User: The target is a GCN5 family acetyltransferase: MTSAYPLPVDFDKVGDYPARAGAGGGYVWDELLEYRVWMHPERGAPDECDGEDYYYPFATYEEAIEFCQSVEGAEEPLALVLQREHLDEPEPGVYRHVTEPRHAEWPVEFLSRPRRTPDTIPNFLADDAPKNRLEPVSEL
The starting binder is a nanobody, numbered sequentially along its chain: QLQLVESGGGLVQAGGSMRLSCAASRNIGGYTMGWHRQAPGKQRELVAKILVGGTYYADSVKGRFTISRDNTKNTVYLQMNSLKVEDTAVYYCAAKSLFDGTAYWGQGTQVTVSS

Modelled complex:
Amino acid sequence: MTSAYPLPVDFDKVGDYPARAGAGGGYVWDELLEYRVWMHPERGAPDECDGEDYYYPFATYEEAIEFCQSVEGAEEPLALVLQREHLDEPEPGVYRHVTEPRHAEWPVEFLSRPRRTPDTIPNFLADDAPKNRLEPVSEL
Amino acid sequence: QLQLVESGGGLVQAGGSMRLSCAASRNIGGYTMGWHRQAPGKQRELVAKILVGGTYYADSVKGRFTISRDNTKNTVYLQMNSLKVEDTAVYYCAAKSLFDGTAYWGQGTQVTVSS
């Protein structure tokens, strides 16, 4: 399938990643790990985890969105991504290159952002970088 | 605390079948469930896991083993058909919380396949 939605780097690890992840951000991503549908008992989802929110992992966006639409109390799918390195913005217009790997949980539309190459972050930080370098290449 | 107790292991002839069970101490609806195995001198490996999105099998067991769950009995099963000597291992039930990712393991059950 040539869809806009990437597949997991390792299908066998779907469901095995830690629940904790960074929030959206970091501007680049290395790999798709899994898709997640968070379930909220206070919005009508079944109470599977003693009143706590919980999530179901999926290998594909298509499976995740179909599930999300079939149940009550589900959030729209998120993408769990690996960022081996990322670009932090602690204040608007102030950028910091972070080389410590992390997982980030993103709205799926953020997958339109660039896959990281060795030059992606250095080129962004270069003195002659285009001012619009983080704008999406397509409508989200 | 989730406790997992495997049963159903034992000695079986090659080509035979065996069903493993994993009884959980509480409702398993909030958990991803799976089976792993460790053969002598080898690393522990995933055999099968069952998610809401589907089931996953190691290539070595695909088509021969079937994982299933019965939430009303808080039990997970592994149906093993067409058993081979290389399936000999200790089989472990595993659970992972859908809330926080905490992993739980049973103590294992021995499966021995004789030629």
């Amino acid at each position: 399938m040539t869809s806009a939605y990437p597949l997991p780097v390792d299908f066998d690890k779907v469901g095995d990643y830690p629940a904790r992840a960074g929030a959206g951000g970091g501007y680049v991503w290395d790999e798709l790990l899994e898709y997640r549908v968070w379930m909220h008992p206070e919005r009508g989802a079944p109470d599977e985890c003693d009143g706590e929110d919980y999530y179901y992992p999926f290998a594909t966006y298509e499976e995740a969105i179909e599930f999300c639409q079939s149940v009550e109390g589900a959030e729209e799918p998120l993408a769990l991504v690996l960022q081996r390195e990322h670009l932090d913005e602690p204040e608007p217009g102030v950028y910091r290159h972070v080389t410590e790997p992390r997982h980030a949980e993103w709205p799926v539309e953020f997958l339109s952002r660039p896959r990281r190459t060795p030059d992606t972050i250095p080129n962004f930080l270069a003195d002659d970088a285009p001012k619009n370098r983080l704008e999406p290449v397509s409508e989200l | 605390q989730l406790q997992l107790v495997e049963s159903g292991g034992g000695l079986v002839q090659a080509g035979g079948s065996m069903r493993l069970s994993c009884a959980a101490s509480r409702n398993i609806g909030g958990y991803t469930m799976g089976w792993h195995r460790q053969a002598p001198g080898k690393q522990r490996e995933l055999v099968a896991k069952i998610l809401v999105g589907g089931t996953y099998y190691a290539d070595s067991v695909k088509g021969r083993f079937t994982i299933s769950r019965d939430n009303t009995k808080n039990t997970v099963y592994l149906q093993m058909n067409s058993l081979k000597v290389e399936d000999t291992a200790v089989y472990y039930c595993a659970a992972k919380s859908l809330f926080d990712g905490t992993a739980y393991w049973g103590q294992g059950t021995q499966v021995t396949v004789s030629s």
Where do they meet?

Expert: All structures and binding effects here are computed, not measured. The target offers an aromatic strand, Tyr54 to Phe58, and acidic loops around Asp16 and Glu48 to Asp53. The nanobody's CDR2 and CDR3 loops cover the strand and the Asp16 region, while CDR1 reaches target Asp50.

User: What does Arg26His + Lys49Phe + Leu51Pro + Gly53Gln do?

Expert: It is predicted to destabilize the complex greatly. In the starting binder, Arg26 and Lys49 form salt bridges with target Asp50 and Asp16, and binder Leu51 rests against target Val14 and Pro57. The mutant has no reliable placement, so lost charge pairing and a proline-distorted backbone are only possible causes.

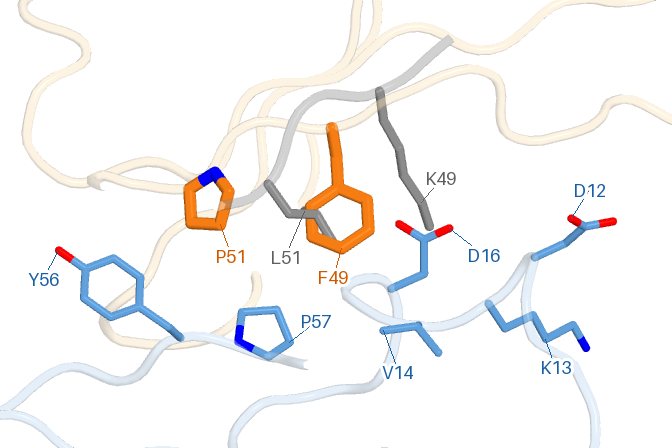
Lys49Phe and Leu51Pro near target Val14, Asp16 and Pro57, with old side chains gray, new ones orange and target residues blue. Dashes in these pictures mark polar contacts in a single prediction; the text goes by what most predictions agree on, which may be fewer bonds.

User: And Lys96Phe + Leu98Ile?

Expert: Predicted binding is sharply reduced, with no trustworthy pose. Binder Lys96 normally hydrogen-bonds to the target backbone at Gly15 and Tyr17, which a phenylalanine side chain cannot do. Binder Leu98 lies against target Tyr54 and Tyr56 and pairs backbones with Tyr55; isoleucine, branching nearer the backbone, may fit poorly.

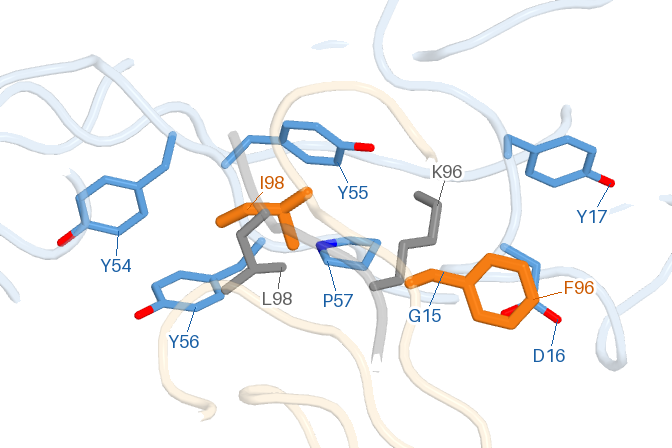
Lys96Phe and Leu98Ile beside target Gly15 to Tyr17 and Tyr54 to Pro57.

User: What about Lys49Trp + Asp100Ile?

Expert: The modelled interface deteriorates severely, and the binder's position becomes uncertain. Tryptophan removes the amine linking binder Lys49 to target Asp16 and the backbone of Asp12 and Val14. Binder Asp100 only grazes target Ala19 beforehand, but either replacement could be responsible.

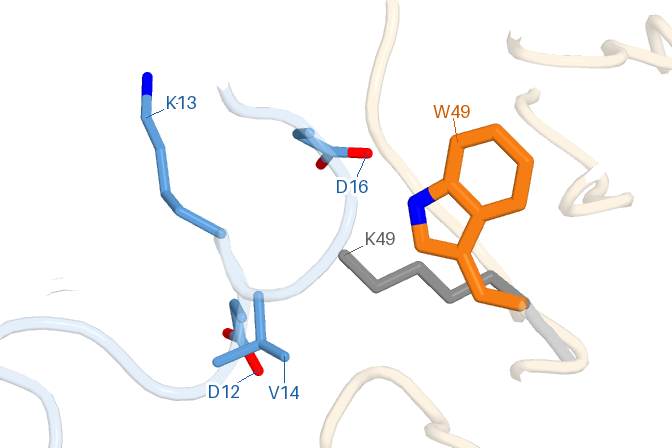
Lys49Trp, overlaid on the earlier pose, near target Asp12, Val14 and Asp16.

User: How does Gly30Ile + Phe99Ile fare?

Expert: Predicted binding is reduced. Binder Ile30 gains packing against target Glu48, Cys49 and Tyr54, and binder Ile99 keeps phenylalanine's partners, target Cys49 and Glu52. However, binder Arg26 loses its salt bridge and Leu98 leaves target Tyr54, suggesting that the new packing displaces other contacts.

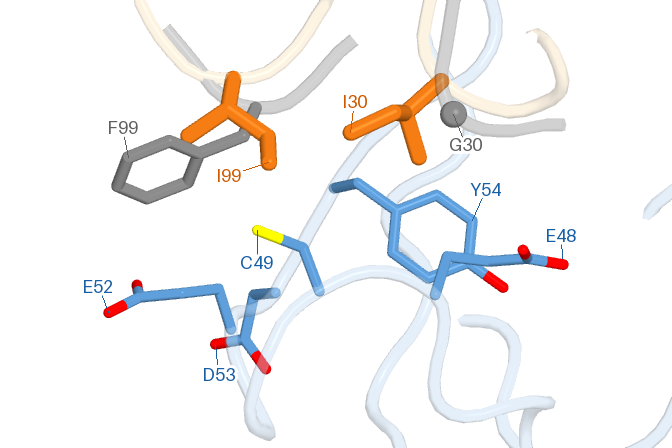
Gly30Ile and Phe99Ile beside target Glu48, Cys49, Glu52 and Tyr54.

User: What happens with Gly29Asn + Tyr56Leu?

Expert: The modelled interface improves, and this mutant replaces the start as the working design. Binder Asn29 only brushes target Glu48, and binder Leu56 target Phe11 and Val14, much like their predecessors. Framework Leu46 of the binder gains contact with target Asp12, so the benefit may be indirect.

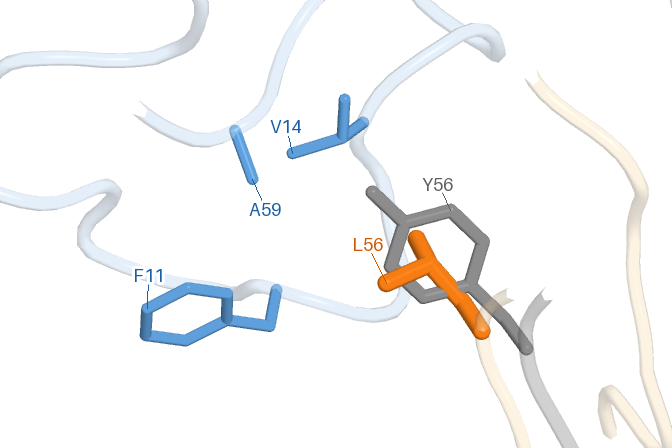
Binder Tyr56Leu near target Phe11, Val14 and Ala59.

User: And Asn29Gly + Gly30Val + Leu56Tyr + Lys96Leu?

Expert: This is predicted to destabilize the complex severely, leaving no dependable pose. It undoes both retained replacements, adds bulk near target Glu48 and Cys49, and removes the amine that bonds to the target backbone at Gly15 and Tyr17. Their effects cannot be separated.

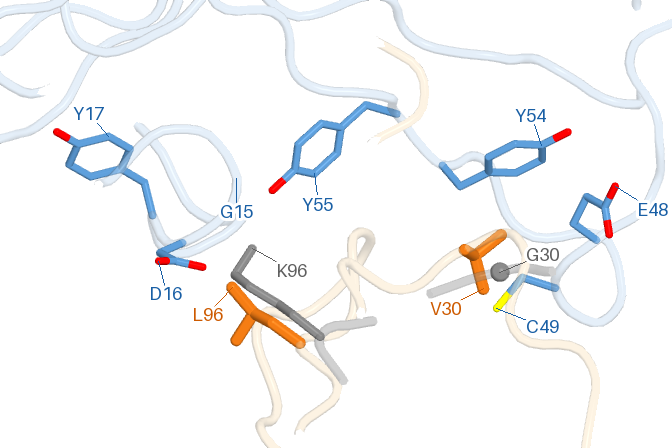
Lys96Leu and Gly30Val with target Gly15 to Tyr17, Glu48 and Cys49.

User: What does Leu56Tyr + Leu98Tyr give?

Expert: Predicted binding is greatly reduced, and the mutant cannot be placed reliably. A ring may be too large where binder Leu98 meets target Tyr54 and Tyr56, though the reversion at binder position 56 could also contribute.

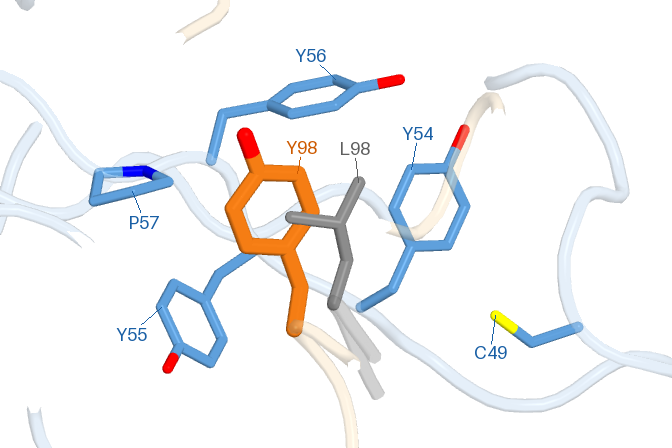
Leu98Tyr beside target Cys49 and Tyr54 to Pro57.

User: How about Asn29Tyr + Leu56Tyr?

Expert: The modelled interface deteriorates sharply, without a credible pose. Binder Asn29 and Leu56 touch the target only lightly in the working design, so their contacts do not explain this.

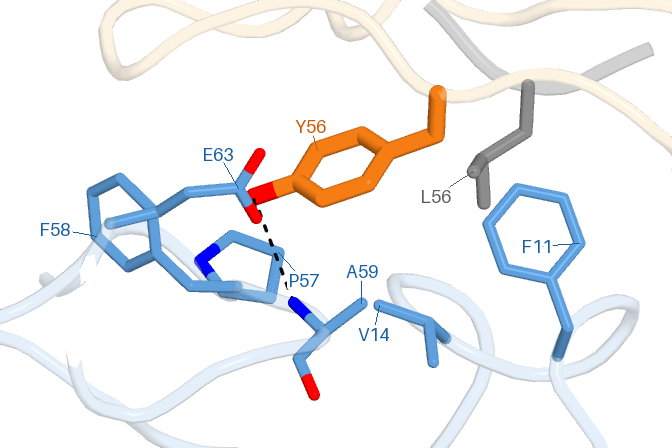
Binder Leu56Tyr near target Phe11, Val14 and Pro57 to Ala59.

User: And Leu51Tyr + Lys96Asn?

Expert: Predicted binding is much reduced. Binder residue 51 trades target Val14 for Pro57 and Phe58. Binder Asn96 still lies against target Gly15 and Asp16 but lacks lysine's hydrogen bonds to the backbone, perhaps because it is too short.

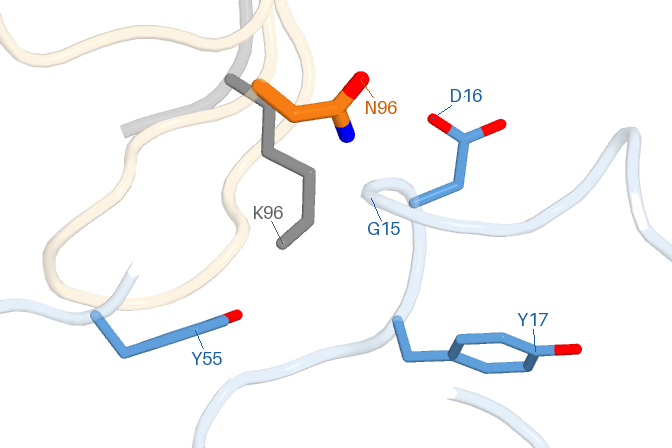
Lys96Asn beside target Gly15, Asp16, Tyr17 and Tyr55.

User: What comes of Lys49Trp + Phe99His?

Expert: Predicted binding is essentially unchanged, so the working design stays. Binder Trp49 gives up lysine's salt bridge and hydrogen bonds and leans on target Gly15. Binder His99 keeps the existing packing and adds a hydrogen bond to the backbone of target Asp53, possibly offsetting that loss.

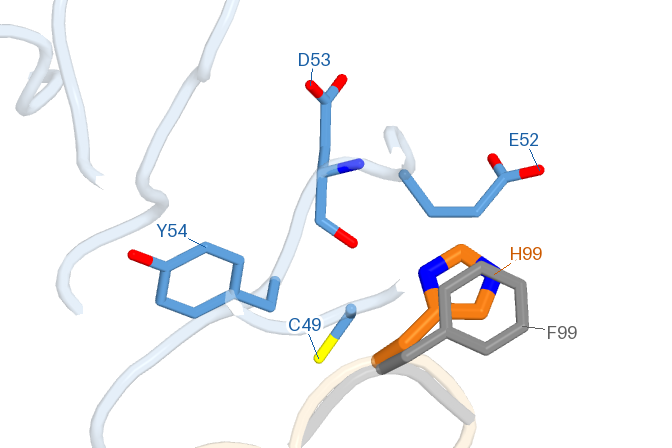
Phe99His beside target Cys49 and Glu52 to Tyr54.

User: What about Lys49Glu + Leu56His + Leu98Ile + Asp100Leu?

Expert: The combination is predicted to destabilize the complex greatly, and no reliable arrangement emerges. Binder Glu49 would put a negative charge where lysine pairs with target Asp16, and binder Ile98 could disturb the strand contact. Neither explanation is isolated.

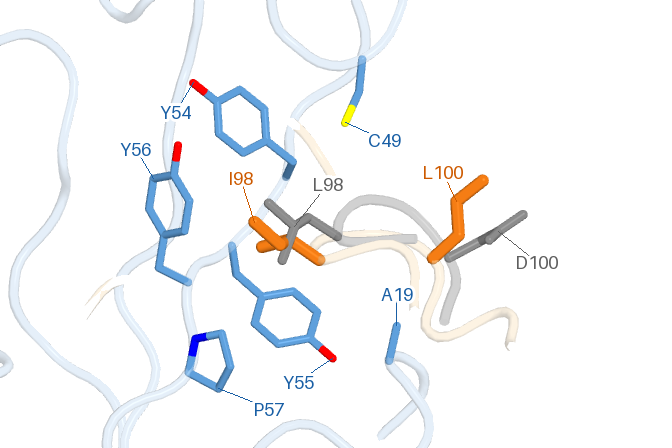
Leu98Ile and Asp100Leu, overlaid on the earlier pose, near target Ala19 and Tyr54 to Pro57.

User: And Gly53Ser + Phe99Lys?

Expert: Predicted binding is improved, making this the working design. Binder Ser53 settles against target Phe58 and Glu63, which glycine hardly reaches, although binder Leu51 eases off target Val14. Binder Lys99 keeps contact with target Cys49 and Glu52; its charge may suit that acidic loop, though no salt bridge appears.

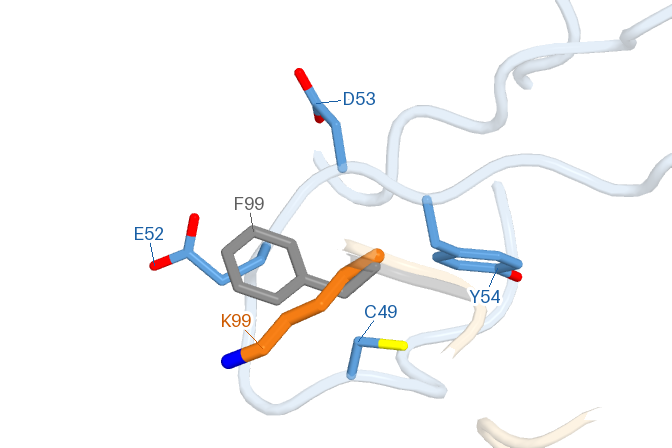
Phe99Lys beside target Cys49 and Glu52 to Tyr54.

User: How does Thr32Ile + Val52Ile + Lys96Gly + Ala103Arg fare?

Expert: It is predicted to stabilize the complex, and all four replacements enter the working design. Binder Ile32 meets target Gly15 and Pro57, where threonine makes no steady contact, and binder Ile52 keeps valine's partners, target Tyr56, Phe58 and Phe67. Binder Gly96 lets go of the target's Asp16 loop, but binder Arg103 forms a new salt bridge with Asp16, and binder Asp100 pairs backbones with target Ala19. Arginine plausibly takes over lysine's role.

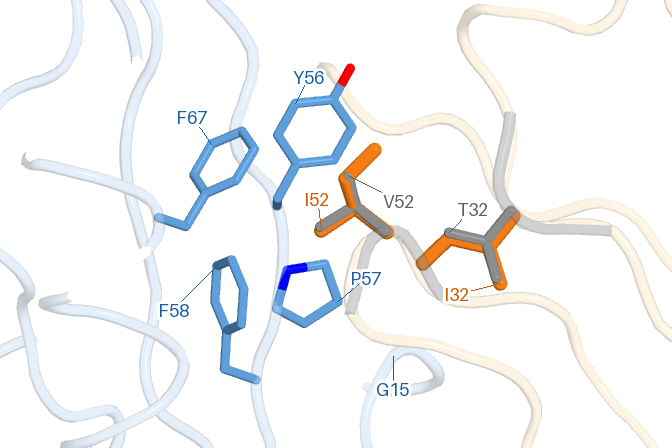
Val52Ile and Thr32Ile with target Gly15, Tyr56 to Phe58 and Phe67.

User: What does Leu51Gln + Ile52Met do?

Expert: The modelled interface deteriorates greatly. Binder Met52 retains target Tyr56 and Phe67 but loses Phe58. Binder Gln51, like leucine, only skims the target, so any cost there may concern the binder's own loop shape.

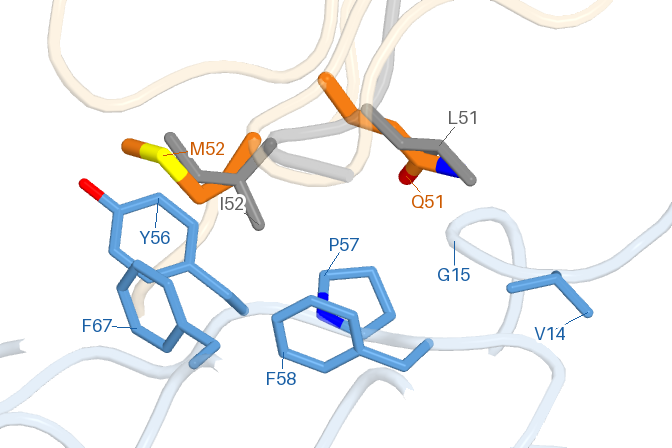
Ile52Met and Leu51Gln near target Val14, Tyr56 to Phe58 and Phe67.

User: And Leu51Phe + Ser53Asp?

Expert: Predicted binding is sharply reduced. Binder Phe51 gains packing against target Val14 and Pro57, and binder Asn29 a hydrogen bond to target Glu48. But binder Asp53 sits close to target Glu63, and their repulsion may outweigh those gains.

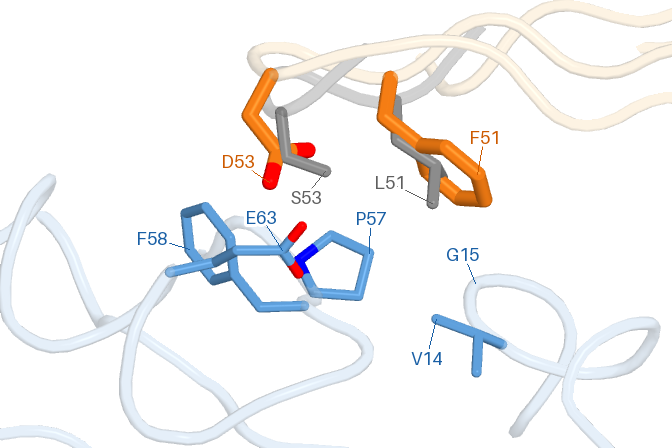
Leu51Phe and Ser53Asp near target Val14, Pro57, Phe58 and Glu63.

User: What happens with Arg26Lys + Gly30Met + Lys49Thr + Leu51Ile?

Expert: The mutant is predicted to destabilize the complex severely, and its placement is unresolved. Binder Thr49 cannot keep the salt bridge to target Asp16, and binder Met30 might crowd target Glu48 and Cys49, which glycine just reaches.

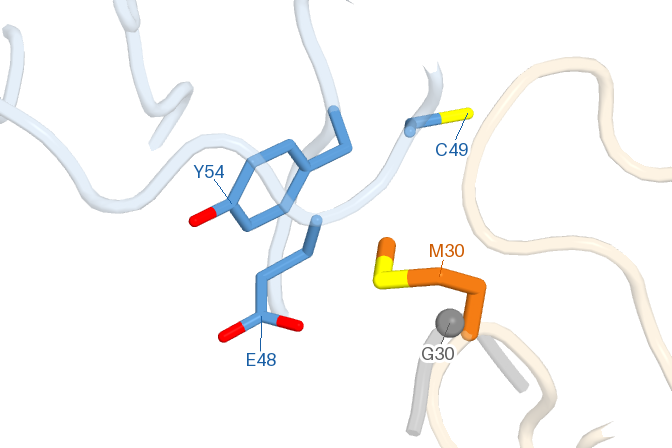
Gly30Met near target Glu48, Cys49 and Tyr54.

User: And Ile52Met + Arg103Asn?

Expert: The modelled interface deteriorates. Here binder Met52 keeps isoleucine's aromatic partners, whereas neutral Asn103 merely grazes target Asp16. The lost salt bridge is the likelier cause, though methionine may contribute.

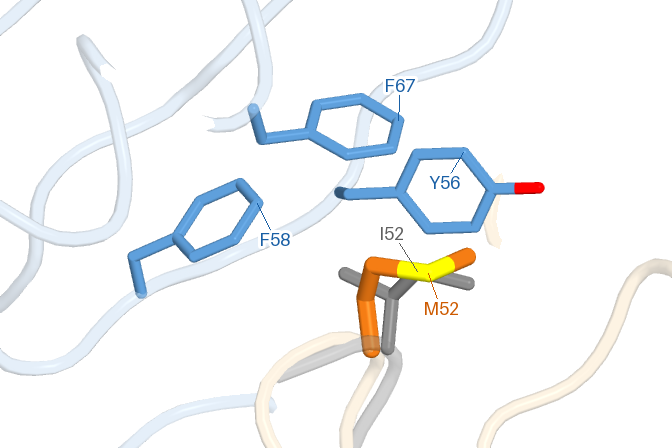
Ile52Met among target Tyr56, Phe58 and Phe67.

User: Which design is best overall?

Expert: The working design carrying Gly29Asn + Thr32Ile + Val52Ile + Gly53Ser + Tyr56Leu + Lys96Gly + Phe99Lys + Ala103Arg. Its predicted binding is greatly improved over the start, and its interface is modelled with confidence.

Its sequence is: QLQLVESGGGLVQAGGSMRLSCAASRNINGYIMGWHRQAPGKQRELVAKILISGTLYADSVKGRFTISRDNTKNTVYLQMNSLKVEDTAVYYCAAGSLKDGTRYWGQGTQVTVSS

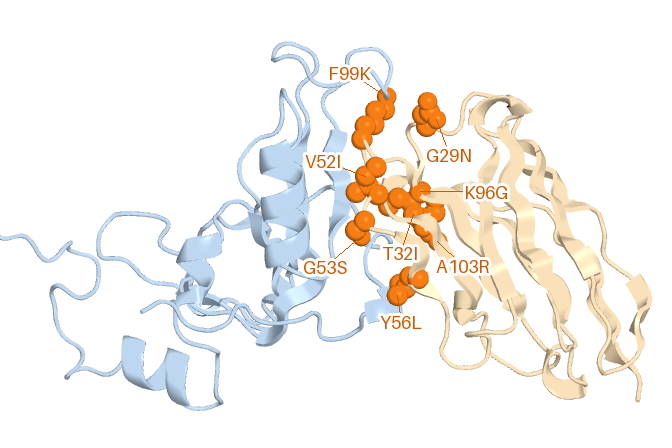
The whole final complex, target pale blue and binder pale orange, with side chains that differ from the start as orange spheres.

User: What does this target want from a binder?

Expert: The predictions favor an aliphatic centre bordered by positive charges. Binder Ile32, Ile52 and Leu98 cover the target's aromatic strand, with Leu98 also pairing backbones. Binder Lys49 and Arg103 engage target Asp16, binder Arg26 engages target Asp50, and binder Lys99 lies along the same loop as that aspartate. Around these, the binder sets a small, neutral Ser53 against target Phe58, Leu46 and Leu56 against target Asp12, and the Asp100 backbone against target Ala19.

In the binder, the predictions disfavor acidic residues at 49 or 53, bulk at 30, methionine at 52 and replacing Leu51 or Leu98. Losing Lys96 is favorable only in the mutant that also gains Arg103. Because every mutant combines replacements, each of these preferences remains an inference.